# Point mutations in a nanobody designed against a PTS EIIB type-1 domain

The target was a PTS EIIB type-1 domain-containing protein from Coriobacteriia, and the sequence used may represent only one domain of it. The site was a mostly helical surface near the N-terminus, with hydrophobic side chains lying among charged and polar ones.

Target sequence: MASIFERITEAFKSDDSEVVKEAVKAAATAGNILQAVGGKENVESVANCATRLRLTLKDTSKVDYAGCMAAGAIGIVKPEDEANGVHVVLGSDKVQNVTDAFKELL

Starting nanobody (VHH, 116 residues): QVQLQESGGGLVQAGGSLRLSCVASGRISVIFAMVWFRQAPGKERKFVAAIVFDLTIYAESVKGRFTISRDNAKNTVHLQMNSLKPEDTAVYYCHSYDSRLDEDYWGKGTQVTVSS

Computed backbone of the complex, before any changes:
Amino acid sequence: MASIFERITEAFKSDDSEVVKEAVKAAATAGNILQAVGGKENVESVANCATRLRLTLKDTSKVDYAGCMAAGAIGIVKPEDEANGVHVVLGSDKVQNVTDAFKELL
Amino acid sequence: QVQLQESGGGLVQAGGSLRLSCVASGRISVIFAMVWFRQAPGKERKFVAAIVFDLTIYAESVKGRFTISRDNAKNTVHLQMNSLKPEDTAVYYCHSYDSRLDEDYWGKGTQVTVSS
């Protein structure tokens, strides 16, 4: 369970181009989403499910929906049963790496 | 389409300094992840440094000598290379990822030659 930055560092040492490429993509996507949701000072909690990055934000009005979509989000969900919950839909192929990177940027 | 252009390479004596720049142009307004790679003749391309948001990562061989930085207003990333050694001789490439298009981009490279 190495952090995304530990995996990035190991990937760069190995020069495995596909691993490096995936790590860079995940980090860039996470950084773009973090900015779009109001920065790390606006994030209370981070988790994921099979397809979604699940955030709790201090102020959901700061979410730049266009920015999330530009970062590669498939959609944004505001669940009715989670106050201040914002879920960024990423799909099963991206979500774990992006979530791991997002946690490292906090 | 994103285009990357490196500059700042040249010939320098060992112990000297160079500052590389990578300018991104096209349909991107902000670069969150930029990576410098280098490739010596007959060798594989190797990682040098990366800047991801506000995090910086360096290859062990350059740590303490090279500094990566970003100027978001100009969509430019810099690599300040100090205390250069002959083994730093290589073509230096910048690399970026456009998350909107899900595309990787590479510059054409800039030659750095360090003489002993």

Residues are numbered sequentially along each chain, without an antibody numbering scheme. All structures and effects on binding were computed, and none was confirmed by experiment.

In the starting model, nanobody Phe47 and Ala50 lay against target Phe12, while Phe53 covered target Gly31 and Leu105. CDR3 reached target Asn32, Ala70 and Ala71. Nanobody Lys46, Asp102 and Asp104 formed salt bridges with target Asp15, Lys25 and Lys21, respectively. Each step introduced one mutation into the running best, initially the starting nanobody, and was judged against it.

## Step 1. p.Ala50Arg

The CDR2 mutation p.Ala50Arg was predicted to impair binding and was discarded. Ala50 had rested against target Phe12, whereas the arginine variant could not be placed reliably on the target. A long, charged side chain probably could not fit where a methyl group had met an aromatic ring.

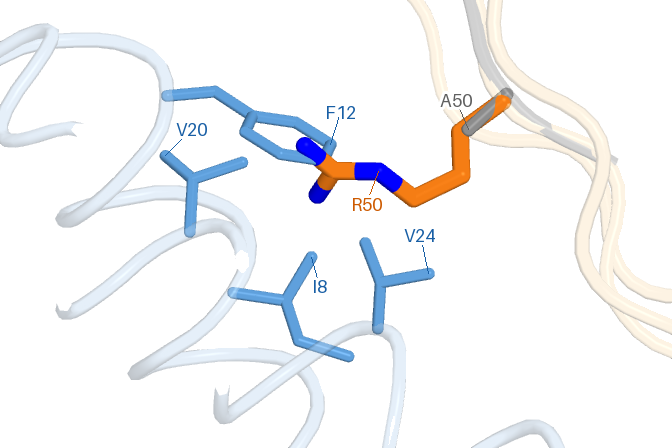
The p.Ala50Arg variant laid onto the earlier design's pose near target Ile8, Phe12, Val20 and Val24, with the old side chain gray, the new one orange and target residues blue. The close-ups each come from a single predicted structure, whose polar contacts are dashed; the description keeps to bonds found in a majority of the models.

## Step 2. p.Arg100Ile

In CDR3, p.Arg100Ile left predicted binding about the same and was not kept. Arg100 had packed against target Ala70 and shared a main-chain hydrogen bond with it. Isoleucine preserved only the packing, suggesting that neither that bond nor the positive charge was essential.

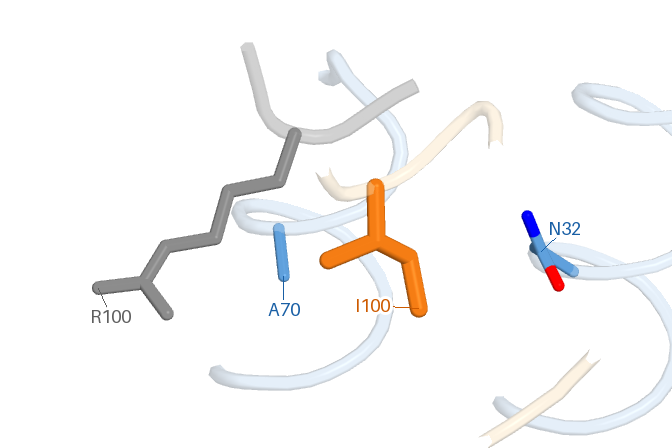
Close-up of p.Arg100Ile with target Asn32 and Ala70.

## Step 3. p.Arg100Asn

The mutation p.Arg100Asn was predicted to be neutral, and arginine remained. Asparagine reproduced the packing and the main-chain hydrogen bond with target Ala70. These contacts evidently did not require a long side chain.

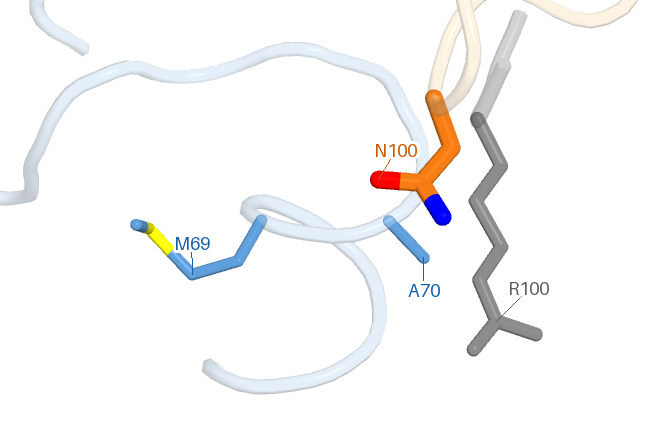
Close-up of p.Arg100Asn with target Met69 and Ala70.

## Step 4. p.Ser99Asn

No clear predicted change followed p.Ser99Asn in CDR3, so it was set aside. Serine had hydrogen-bonded to target Asn32 and lain against Ala71. Asparagine stayed against Ala71 but bonded to its backbone instead, and nanobody Arg100 lost its main-chain bond to target Ala70. A compact amide thus appeared to be a workable substitute.

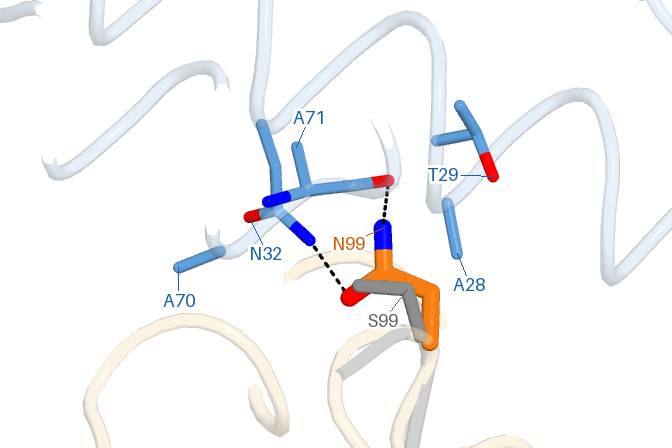
Close-up of p.Ser99Asn among target Thr29, Asn32, Ala70 and Ala71.

## Step 5. p.Leu55Ile

With p.Leu55Ile in CDR2, predicted binding was essentially unaltered, and leucine was retained. Both isomers packed against target Phe5, a hydrophobic contact that seemed indifferent to where the side chain branched.

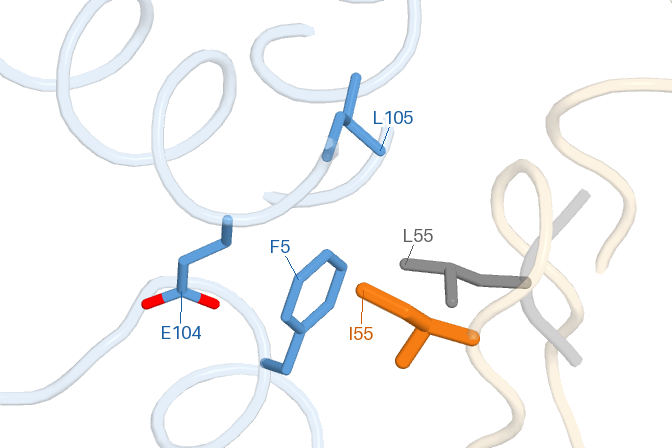
Close-up of p.Leu55Ile with target Phe5, Glu104 and Leu105.

## Step 6. p.Ser99Tyr

The mutation p.Ser99Tyr brought a predicted loss and was dropped. Serine had fitted between target Asn32 and Ala71, but tyrosine yielded no dependable model of the complex. Although it also carries a hydroxyl, its ring was probably too large for that space.

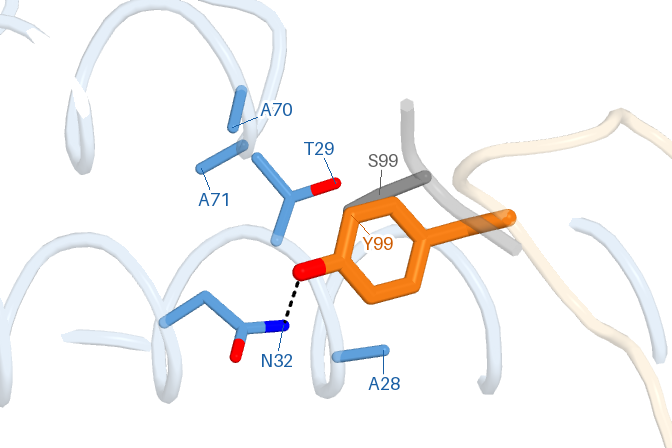
Close-up of p.Ser99Tyr among target Ala28, Thr29, Asn32 and Ala71.

## Step 7. p.Ser99Arg

Binding was predicted to be impaired by p.Ser99Arg, which was not adopted. The binding mode became uncertain, leaving no identifiable replacement for serine's contacts with target Asn32 and Ala71. Arginine differs from tyrosine in charge and flexibility, so bulk was the likelier common cause.

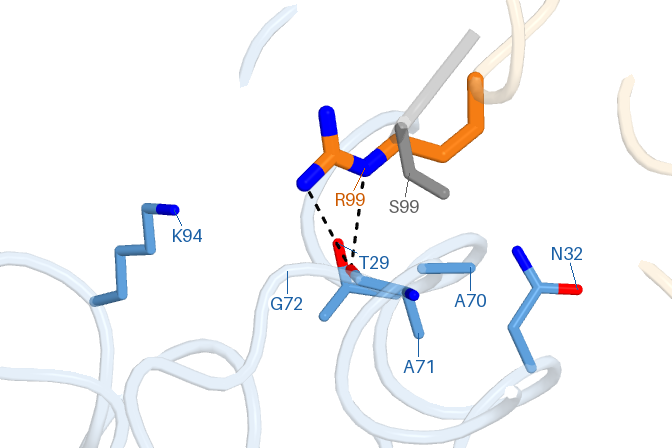
Close-up of p.Ser99Arg near target Asn32, Ala71, Gly72 and Lys94.

## Step 8. p.Phe32Trp

In CDR1, p.Phe32Trp made little predicted difference and was not carried forward. Phenylalanine had packed against target Asn32, whereas tryptophan reached Gly31 and Leu105. Nanobody Phe53 gave up target Gly31, while nanobody Val52 and Tyr97 picked up target Ile8 and Ala28, respectively. The larger ring seemed to redistribute packing without net benefit.

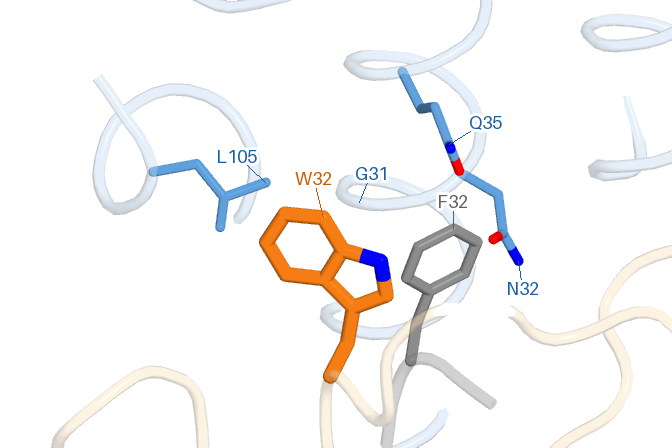
Close-up of p.Phe32Trp with target Gly31, Asn32, Gln35 and Leu105.

## Step 9. p.Leu55Tyr

The predicted effect of p.Leu55Tyr was negligible, and the running best stood. Tyrosine met target Phe5 as leucine had. The position apparently had room for a ring, but an aromatic partner for Phe5 offered no advantage.

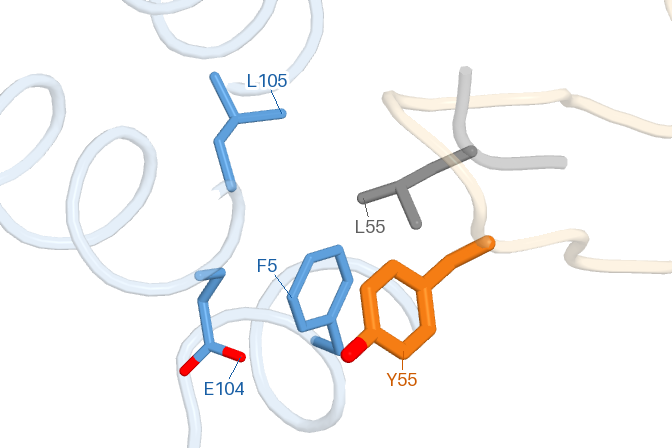
Close-up of p.Leu55Tyr with target Phe5, Glu104 and Leu105.

## Step 10. p.Ser99His

For p.Ser99His the outcome was a predicted loss, and serine was kept. No reliable placement emerged, although histidine could in principle have hydrogen-bonded to target Asn32 as serine did. With asparagine tolerated and tyrosine, arginine and histidine all disfavored, the space beside target Ala71 appeared to admit only compact side chains.

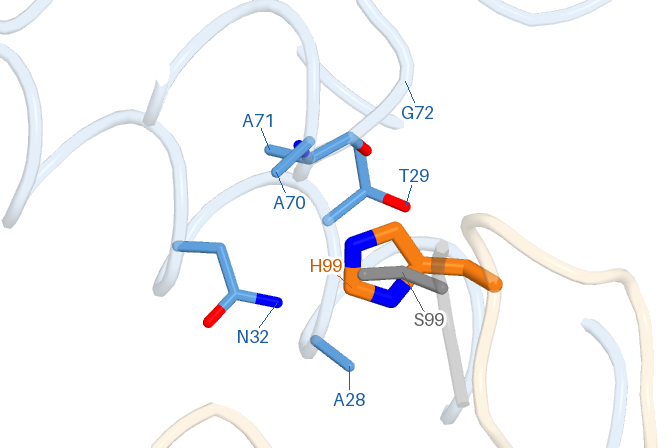
Close-up of p.Ser99His among target Thr29, Asn32, Ala71 and Gly72.

## Step 11. p.Asp102Met

The CDR3 mutation p.Asp102Met scarcely altered predicted binding and was not retained. Aspartate's salt bridge to target Lys25 disappeared, and methionine found no lasting partner. Nanobody Asp104 also lost its bridge to target Lys21. These charge pairs probably contributed little, as is common where water competes for them.

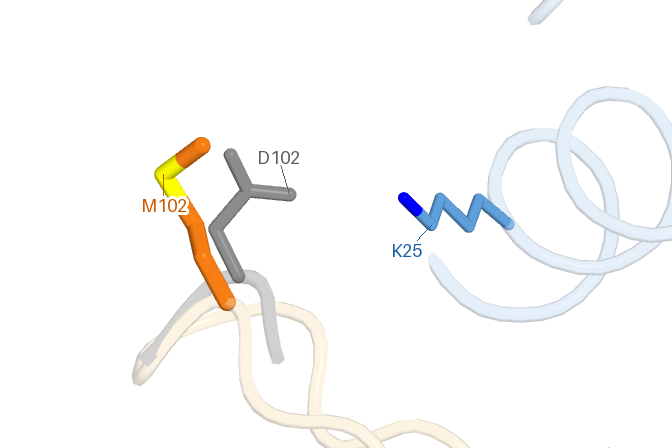
Close-up of p.Asp102Met with target Lys25.

## Step 12. p.Phe32Asn

The mutation p.Phe32Asn produced a large predicted gain and became part of the running best. Phenylalanine had lain on target Asn32, while the new asparagine only grazed target Gln35. Nanobody Phe53 now packed against target Ala28 and Asn32, and nanobody Asp54 formed a salt bridge with target Lys40. The main-chain bond between nanobody Arg100 and target Ala70 was lost.

The benefit therefore seemed indirect. Removing the ring, which tryptophan had only enlarged, may have let CDR2 settle onto the helix, and a small amide would suit the polar surroundings.

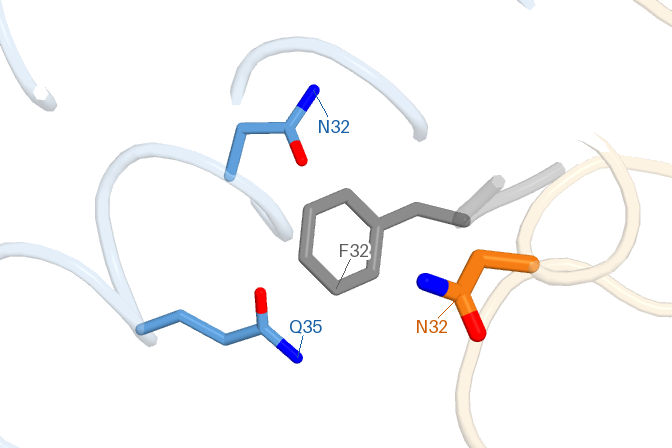
Close-up of p.Phe32Asn with target Asn32 and Gln35.

## Step 13. p.Leu55Gly

On the new running best, p.Leu55Gly was predicted to impair binding and was rejected. Leucine by then only brushed target Ile8, Glu104 and Leu105, and glycine made no persistent contact. The salt bridges from nanobody Lys46 and Asp54 vanished, as did packing of nanobody Val52 on target Ala27. New bonds from nanobody Ser99 to the target Ala71 backbone, and from nanobody Asp104 to target Lys25, did not compensate. Since isoleucine and tyrosine had been tolerated earlier, a substantial side chain here may have steadied CDR2, which glycine would loosen.

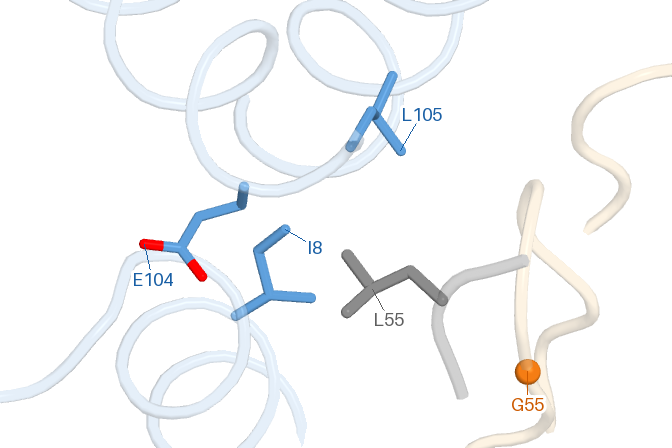
Close-up of p.Leu55Gly with target Ile8, Glu104 and Leu105.

## Step 14. p.Val52Ile

In CDR2, p.Val52Ile was predicted to improve binding and was carried forward. Valine had touched target Ala27, and isoleucine also reached Phe12, its extra carbon plausibly filling a hydrophobic gap. Nanobody Ala33 replaced Phe53 against target Ala28, while nanobody Ser99 gained packing on target Thr29 and a hydrogen bond to the Ala71 backbone. Nanobody Lys46 no longer packed against target Asp15.

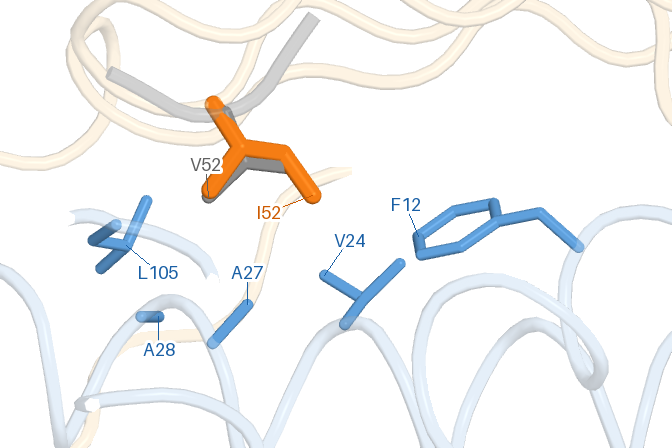
Close-up of p.Val52Ile among target Phe12, Val24, Ala27 and Ala28.

## Step 15. p.Ala33Pro

A predicted loss followed p.Ala33Pro in CDR1, and alanine stayed. Proline kept alanine's contact with target Ala28 and added Val24, and nanobody Tyr97 also reached target Ala28. The added packing did not explain the result. Proline's restricted backbone and lack of an amide hydrogen may have strained the nanobody.

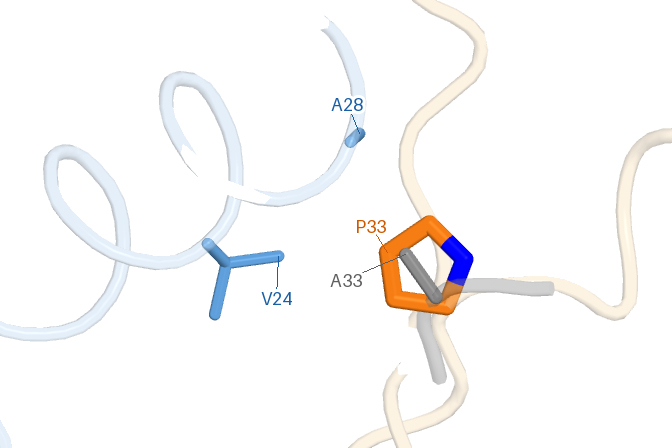
Close-up of p.Ala33Pro with target Val24 and Ala28.

## Step 16. p.Phe53Tyr

Predicted binding held roughly level with p.Phe53Tyr in CDR2, which was not taken up. Phenylalanine had covered target Gly31, Asn32 and Gln35, whereas tyrosine lay against Leu34, Gln35 and Leu105. Nanobody Asn32 gained hydrogen bonds to target Asn32 and Gln35, and nanobody Leu55 packed against target Leu105. The two arrangements appeared about equivalent.

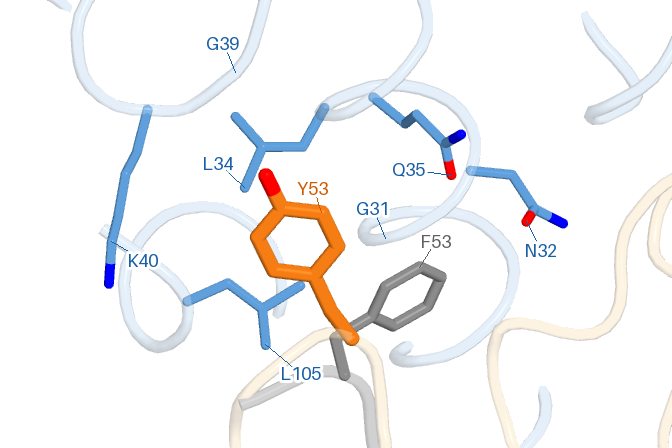
Close-up of p.Phe53Tyr among target Gly31, Asn32, Leu34, Gln35 and Leu105.

## Step 17. p.Arg100Glu

The charge reversal p.Arg100Glu gave a predicted gain and entered the running best. Glutamate packed against target Ala70 just as arginine had, and nanobody Lys46 gained a hydrogen bond to the backbone of target Asp15. The local contacts did not account for the gain. Uncharged isoleucine and asparagine had made no difference, albeit on the starting design, so negative charge itself may have helped near the target's lysines.

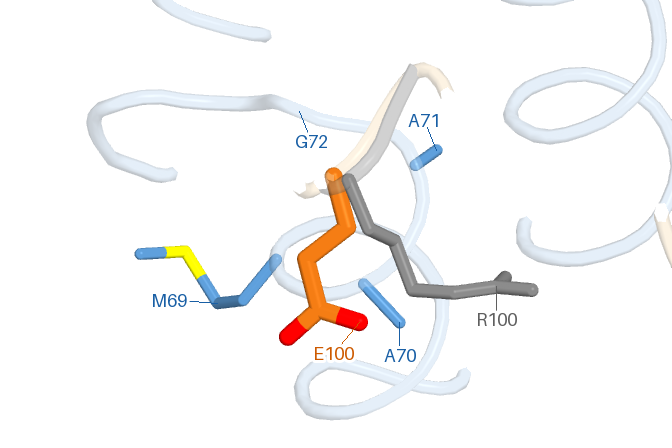
Close-up of p.Arg100Glu with target Met69, Ala70, Ala71 and Gly72.

## Step 18. p.Ile57His

The CDR2 mutation p.Ile57His was predicted to improve binding and was kept. Both residues packed against target Phe12, but a flat imidazole may have matched its ring better. Nanobody Phe37 replaced His95 against target Lys21, nanobody Ile52 extended to target Val24, and nanobody Phe53 left target Gln35. This wider adjustment may also have contributed.

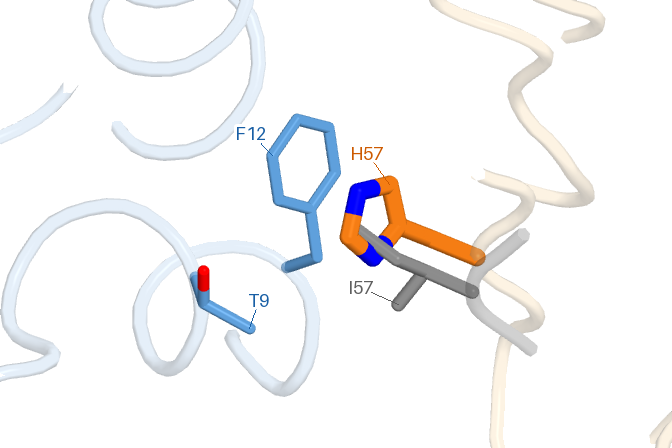
Close-up of p.Ile57His with target Thr9 and Phe12.

## Final design and preferences of the site

The best design overall combined p.Phe32Asn, p.Val52Ile, p.Ile57His and p.Arg100Glu. It showed a large predicted gain over the start, and its interface was modelled with confidence.

Final nanobody: QVQLQESGGGLVQAGGSLRLSCVASGRISVINAMVWFRQAPGKERKFVAAIIFDLTHYAESVKGRFTISRDNAKNTVHLQMNSLKPEDTAVYYCHSYDSELDEDYWGKGTQVTVSS

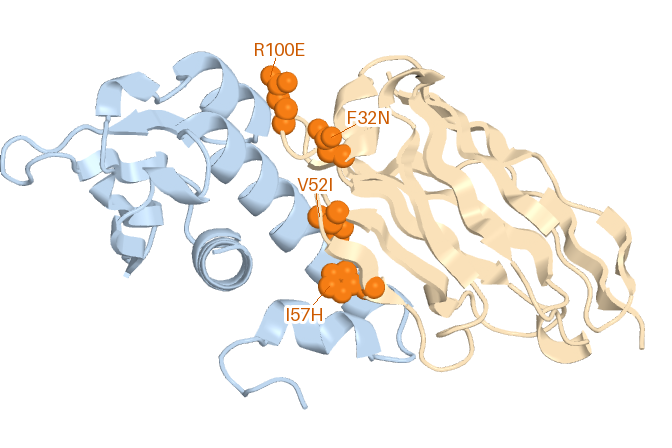
The whole final complex, with the target pale blue, the nanobody pale orange and the side chains that differ from the start as orange spheres.

The predictions favored close hydrophobic packing on target Phe12, Val20, Val24, Ala27 and Ala28. Nanobody Phe47, Ala50, Ile52 and His57 surrounded Phe12, with isoleucine preferred to valine at 52 and histidine to isoleucine at 57. Nanobody Ala33, Val35 and Phe37 lined the adjoining helix, although Val35, Phe37 and Phe47 were never varied.

Around target Gly31 and Asn32, the models favored an aromatic ring at nanobody position 53 and a small polar residue at 32. Position 99 suited a compact hydrogen-bonding side chain between target Asn32 and Ala71, and glutamate was preferred to arginine at 100. At the flanks, nanobody Lys46 bonded to the target Asp15 backbone, Trp106 lay against target Lys21, and Tyr97 and Asp104 met target Lys25, though the salt bridges to these lysines had seemed dispensable in the starting design.

The predictions argued against arginine at nanobody position 50, bulky residues at 99, glycine at 55 and proline at 33. Overall, they favored well-fitting side chains around target Phe12 and an uncrowded approach to target Asn32, and additional contacts alone did not ensure a predicted gain.